The target is human ferredoxin-fold anticodon-binding domain-containing protein 1 (FDXACB1).

Target sequence: LYPPCYVHDVSFWIDQKKGFDELEFHTVARAVSQDTIISIQFLSRFQHPKTQQVSLCYRLTYQTCDKALTQQQVASMQSQFRKEIQQHLYVIPR

Starting nanobody, numbered sequentially along the chain: QVQLQESGGGLVQPGGSLRLSCAASGFTFSSYAMYWVRQAPEKGLEWVSTISSSGSTIYYKDSVKGRFTVSRDNAKNTLYLQMNSLKPEDAAQYYCARDTYTYTVEGNTRTVTWTFDYRGQGTQVTVSS

Structure prediction before any mutation:
Amino acid sequence: LYPPCYVHDVSFWIDQKKGFDELEFHTVARAVSQDTIISIQFLSRFQHPKTQQVSLCYRLTYQTCDKALTQQQVASMQSQFRKEIQQHLYVIPR
Amino acid sequence: QVQLQESGGGLVQPGGSLRLSCAASGFTFSSYAMYWVRQAPEKGLEWVSTISSSGSTIYYKDSVKGRFTVSRDNAKNTLYLQMNSLKPEDAAQYYCARDTYTYTVEGNTRTVTWTFDYRGQGTQVTVSS
Repeated sequence: LYPPCYVHDVSFWIDQKKGFDELEFHTVARAVSQDTIISIQFLSRFQHPKTQQVSLCYRLTYQTCDKALTQQQVASMQSQFRKEIQQHLYVIPR
Repeated sequence: QVQLQESGGGLVQPGGSLRLSCAASGFTFSSYAMYWVRQAPEKGLEWVSTISSSGSTIYYKDSVKGRFTVSRDNAKNTLYLQMNSLKPEDAAQYYCARDTYTYTVEGNTRTVTWTFDYRGQGTQVTVSS
């Protein structure tokens, strides 16, 4: 059987002085989701025309090989991931 | 060719300590997150710890938190696991692993997809009864 997959986007303002470490972003996603996030796609970069703040948007795909995920499990992982990136990457979720 | 070689296992008494090492070659070690996993007889692989490529982000399985410490030396291409207060439940074949991914670019987008990990041959940790 083909297990279902779930897609969620995340966007956030970055700290331009500290910069954004995409490799750390990958590590946090994989660790927090216990490897359930199998793909991360960069979607867009937006620079606010007045404030010059930069936001990034990524698309996360959740899927397992052997077990079906529930929407509740994925929602919990997504919520935890949003918290963890604030702590480790100094970003502000949108 | 990716190579990972674990060492440092052995027989210890409960409450004892061991330090595992994983020598890496064949890839840019400093660019990859690394993992420790373990496998006991009649059980599947169990994740133990993750360390980011820079070493700045670290996660542990709850049952080893406070007892195990993962670290890396990117100049020596070596991953470590310091195991303290060992319990019989920790006895297993321990492996280091590299998270394997593909990276694709289409126009203004880029995608990272994880498929499988590389791991070494493992090193045995035995905790005497």

All structures and binding outcomes here are computed, not measured.

Step 1. In your opinion, does Ala33→Thr + Ser52→Asn push the binder's affinity up or down?

Prediction: Down, by a lot. In the starting binder, Ala33 in CDR1 grazes target Thr27, while Ser52 in CDR2 rests against that threonine and hydrogen-bonds to target Glu24. Larger side chains may crowd this helix, but the variant cannot be placed reliably, and neither substitution can be blamed alone. Both are dropped.

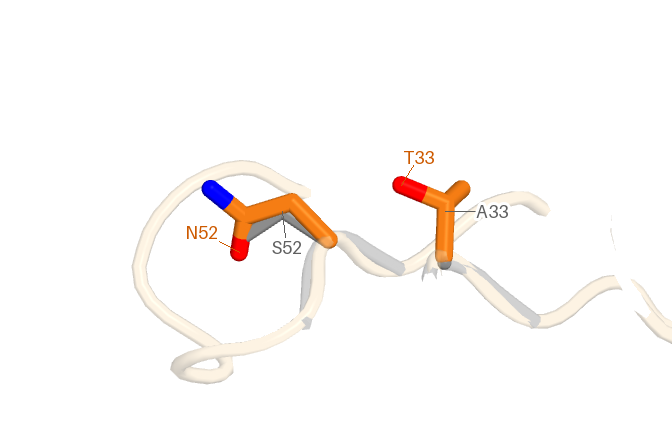
Ala33→Thr + Ser52→Asn, with the old binder laid onto the new pose: old side chains are gray, new ones orange and target residues blue, though none is near enough to draw here. Here and below, any dashes link polar atoms that lie close in one sampled model; the text counts only contacts that most of the models share.

Step 2. What effect does Ala33→Tyr + Asn108→Ser + Val112→Ala have on affinity?

Prediction: Affinity decreases sharply. In the binder's CDR3, Asn108 originally brushes target Phe42, while Val112 lies against target His26 and uses its backbone to hydrogen-bond to target Ser39 and Ile40. No convincing complex emerges for the variant, which is set aside. One possibility is that a bulky tyrosine cannot fit beside target Thr27.

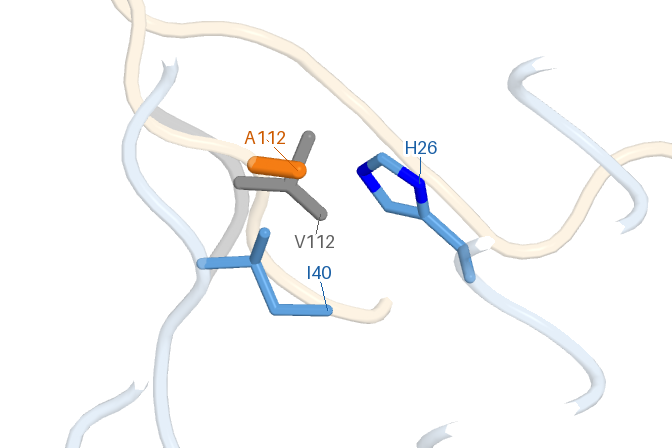
Val112→Ala, with target His26 and Ile40.

Step 3. How does Ser54→Glu + Tyr59→Phe compare with the running best in affinity?

Prediction: It falls far short. Binder Ser54 hydrogen-bonds to target Glu24, which a glutamate might repel. Binder Tyr59, also in CDR2, sits against target Ala31, Val32 and Glu84 and hydrogen-bonds to Glu84 and His88; phenylalanine lacks the hydroxyl for such bonds. Either change could hurt, but there is no dependable structure to check. Neither is kept.

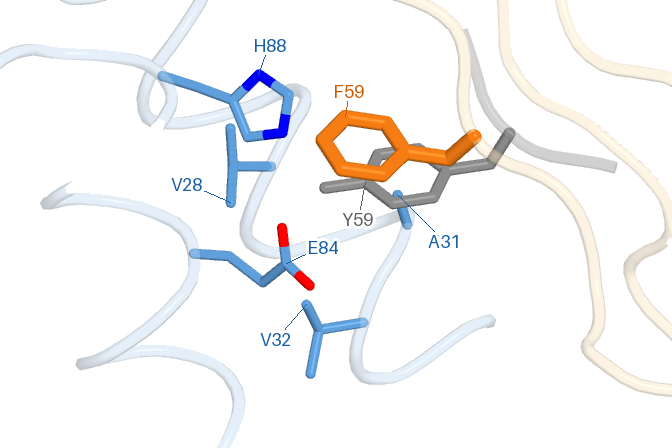
Tyr59→Phe, with target Val28, Ala31, Val32, Glu84 and His88.

Step 4. Does Ser52→Asn + Asn108→Ser raise binding?

Prediction: It doesn't; it lowers it greatly. The pair alters the binder's contact with target Glu24 and Thr27 and its light touch on target Phe42. The first seems the likelier to matter, though the variant's placement is too uncertain to tell. The starting design remains the running best.

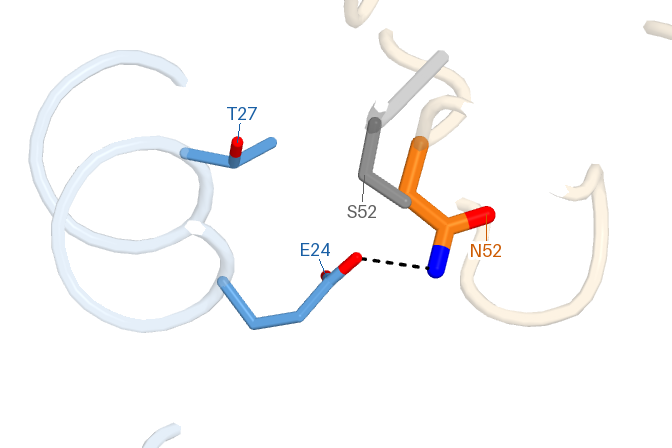
Ser52→Asn, with target Glu24 and Thr27.

Step 5. Does Ser52→Asn + Thr109→Val + Val112→Ala reduce affinity?

Prediction: Yes, severely. Binder Thr109 in CDR3 only skims target Gln41, Phe42 and Leu43, whereas Ser52 and Val112 have closer contacts to lose. The variant finds no clear binding arrangement and is discarded. Asn52 recurs among the losses, suggesting that it suits the starting design poorly.

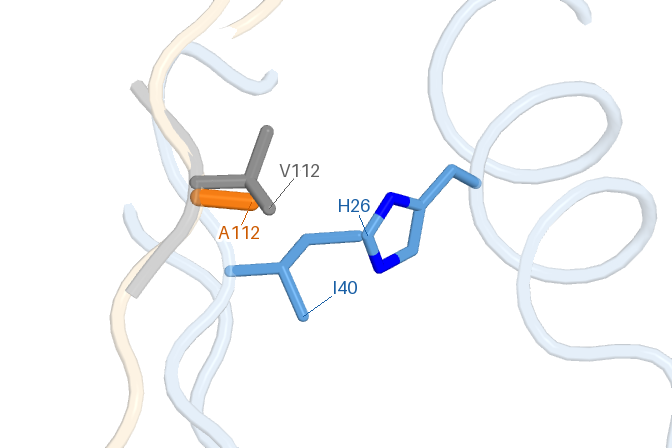
Val112→Ala, with target His26 and Ile40.

Step 6. Does the nanobody bind better with Asn108→Ser + Thr109→Val + Val112→Ala?

Prediction: Yes, far better. Binder Val109 now nestles against target Gln41, and binder Thr111 gains a hydrogen bond to that glutamine. Valine's nonpolar, branched side chain may suit a segment running along a target strand. Binder Ala112 keeps the backbone bond to target Ile40 but gives up His26 and Ser39, and binder Trp114 also loses its contact with Ser39. Ser108, like its predecessor, only brushes target Phe42.

No substitution earns the credit alone, and all three enter the running best. Comparison with steps 2 and 5 casts suspicion on Tyr33 and Asn52 without isolating either.

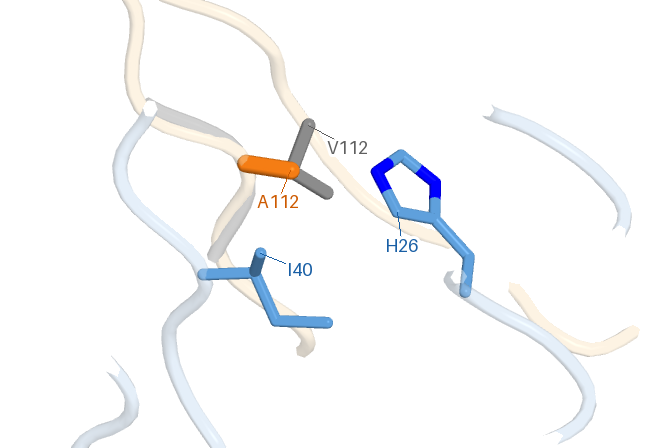
Val112→Ala, with target His26 and Ile40.

Step 7. Would you expect Thr50→Arg + Val105→Tyr + Asp117→Gln to push affinity up or down?

Prediction: Down, steeply. Binder Thr50 in CDR2 just reaches target Thr27, while Val105 and Asp117 in CDR3 make no consistent contact. A long, charged arginine may not fit against the helix, or the other changes may disturb the loop. With no trustworthy complex, the cause stays open. None is carried forward.

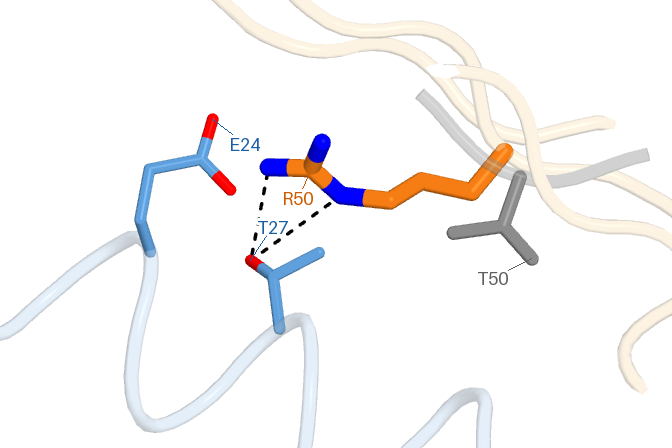
Thr50→Arg, with target Glu24 and Thr27.

Step 8. How does Ser53→Lys + Lys61→Ala + Phe116→Tyr affect affinity?

Prediction: Affinity increases slightly. Where binder Ser53 in CDR2 grazed target Leu23 and Glu24, the longer, positive lysine forms a salt bridge with target Asp21. Binder Tyr116 in CDR3, with its added hydroxyl, hydrogen-bonds to target Asp35, and framework Ala61 lightly touches target Gln34; neither position had a lasting contact before.

Elsewhere, binder Tyr35 engages target Arg30 and binder Trp47 meets target Ala31. However, binder Ser52 and Ser54 lose their bonds to target Glu24, and Ser52 leaves target Thr27, perhaps limiting the gain. All three substitutions are kept.

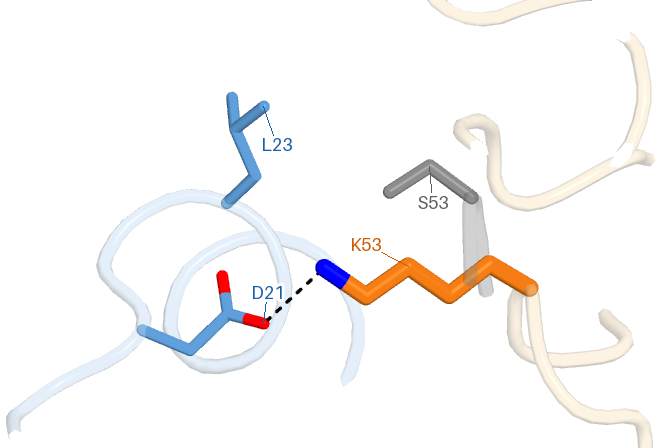
Ser53→Lys, with target Asp21 and Leu23.

Step 9. How does Tyr101→Ser + Val109→Trp measure up to the running best?

Prediction: It trails by a wide margin. Binder Tyr101 in CDR3 covers target Leu23, His26 and Arg30 and hydrogen-bonds to Arg30, a surface that serine is too small to span. Binder Val109 fits against target Gln41 and Leu43, where tryptophan may be too large. The variant has no reliable placement to separate these explanations, and it is dropped.

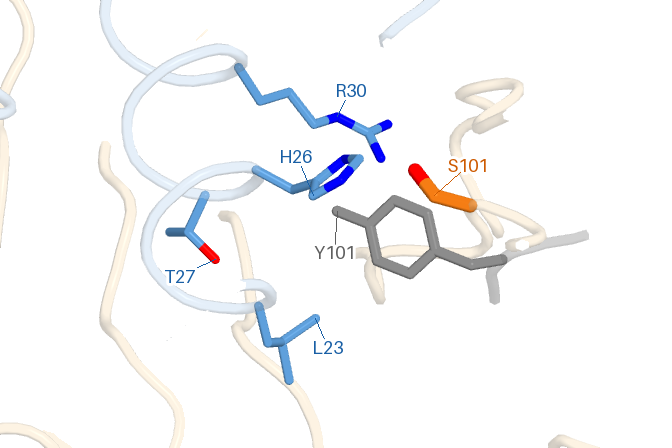
Tyr101→Ser, with target Leu23, His26, Thr27 and Arg30.

Step 10. Does Lys53→Arg reduce affinity?

Prediction: Yes, greatly. Arginine preserves both the charge and the salt bridge to target Asp21. Elsewhere, binder Tyr60 and Asp62 lose backbone hydrogen bonds to target Gln34, and Asp62 no longer lies snugly against it. Yet new hydrogen bonds link binder Tyr59, Asp62 and Asp99 to target His88, Gln34 and Thr27, respectively. These contacts do not explain so large a fall. Lysine stays.

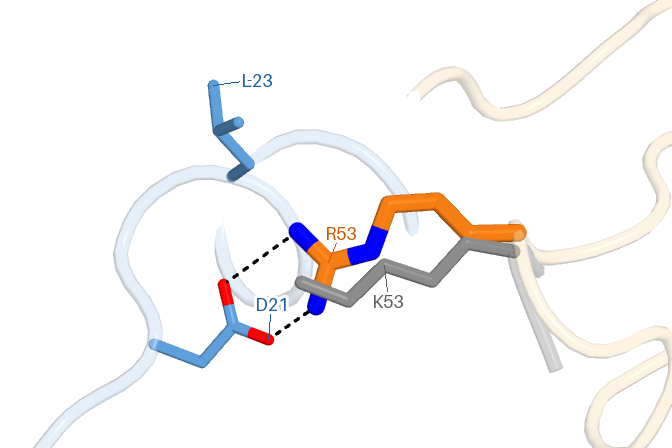
Lys53→Arg, with target Asp21 and Leu23.

Step 11. Does Ser52→Asn on its own raise binding?

Prediction: It doesn't; binding is essentially flat. Binder Ser52 now scarcely reaches target Glu24, whereas the longer asparagine rests against it and forms a hydrogen bond. Meanwhile, binder Thr113 loses its contact with target Ser39. Asparagine is tolerated here, so the earlier losses probably depended on the surrounding sequence. The running best is unchanged.

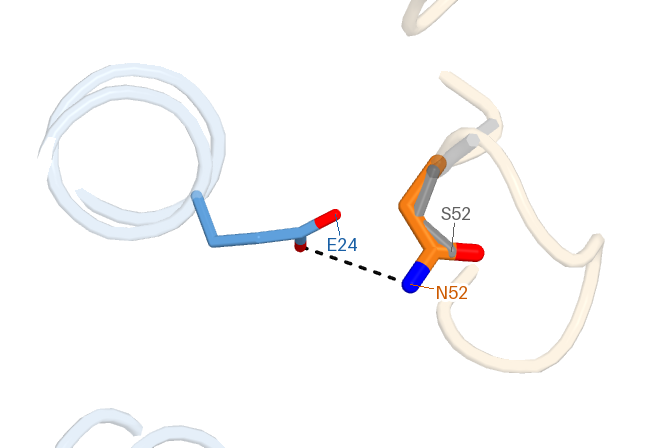
Ser52→Asn, with target Glu24.

Step 12. Does the nanobody bind better with Ser52→Asn + Thr57→Ile?

Prediction: Yes, slightly better. Binder Asn52 again bonds to target Glu24. Also in CDR2, Ile57 keeps threonine's contact with target His88 and adds target Val28, a natural partner for a hydrophobic side chain. Since Asn52 alone changed little, isoleucine probably supplies the gain, alone or in cooperation with it. Both join the running best.

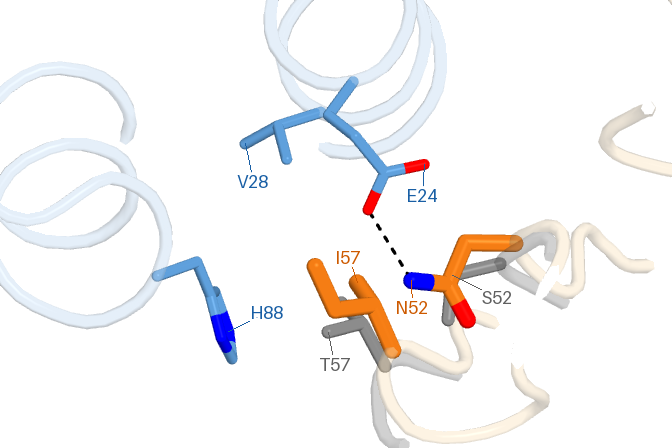
Ser52→Asn + Thr57→Ile, with target Glu24, Val28 and His88.

Step 13. Do you think Arg110→Asn pushes affinity up or down?

Prediction: Neither direction, it seems. This CDR3 position loses its salt bridge to target Glu22 and its close fit against target Phe42, but retains the backbone hydrogen bond to Phe42. Binder Ala33 also settles against target Thr27. The backbone pairing may matter more here than the charge. Arginine is retained.

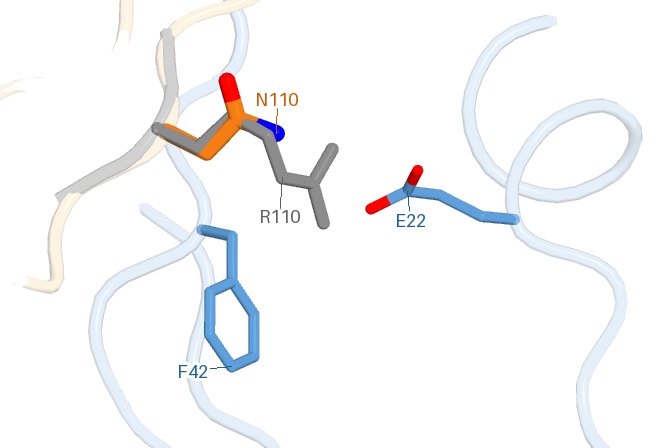
Arg110→Asn, with target Glu22 and Phe42.

Step 14. What does Trp114→Glu do to affinity?

Prediction: Affinity decreases greatly. Binder Trp114 in CDR3 spreads across target Arg30, Ile37, Ile38, Ser39 and Ile40. Of these, glutamate keeps only Arg30, gaining a salt bridge but bringing its negative charge near target Asp35. Among other shifts, binder Tyr35 loses its hydrogen bond to Arg30. The new charge pair apparently cannot replace a broad, partly hydrophobic contact, and tryptophan stays.

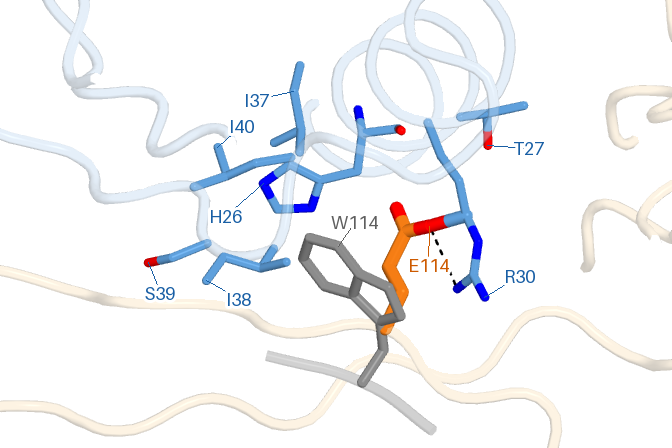
Trp114→Glu, with target His26, Thr27, Arg30 and Ile37 through Ile40.

The best design overall comes from step 12 and is predicted to bind far better than the start. It carries Ser52→Asn + Ser53→Lys + Thr57→Ile + Lys61→Ala + Asn108→Ser + Thr109→Val + Val112→Ala + Phe116→Tyr.

Its sequence: QVQLQESGGGLVQPGGSLRLSCAASGFTFSSYAMYWVRQAPEKGLEWVSTINKSGSIIYYADSVKGRFTVSRDNAKNTLYLQMNSLKPEDAAQYYCARDTYTYTVEGSVRTATWTYDYRGQGTQVTVSS

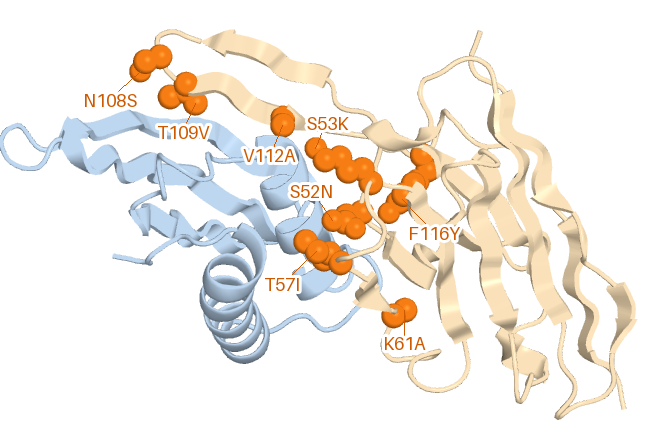
The whole final complex, with the target pale blue, the binder pale orange and side chains that differ from the start as orange spheres.

For this target, the predictions favor a CDR3 that pairs backbone to backbone with the strand at target Ile40 and Phe42, through binder positions 112 and 110. Ser108, Val109 and a small Ala112 are favored as a set, and position 110 need not be charged. Around target Arg30 they favor the binder's aromatic Tyr35, Tyr101 and, on the clearest evidence, Trp114, with binder Asp99 supplying the opposite charge and Tyr116 bonding to target Asp35.

In CDR2, the favored arrangement has Lys53 facing target Asp21, serine or asparagine at 52 near target Glu24, and hydrophobic Ile57 and aromatic Tyr59 against the target's helices around Val28. The predictions argue directly against arginine at binder position 53 and glutamate at 114. More tentatively, since these were tried only in combination, they discourage larger residues at 33 and 50, glutamate at 54, phenylalanine at 59, serine at 101 and tryptophan at 109.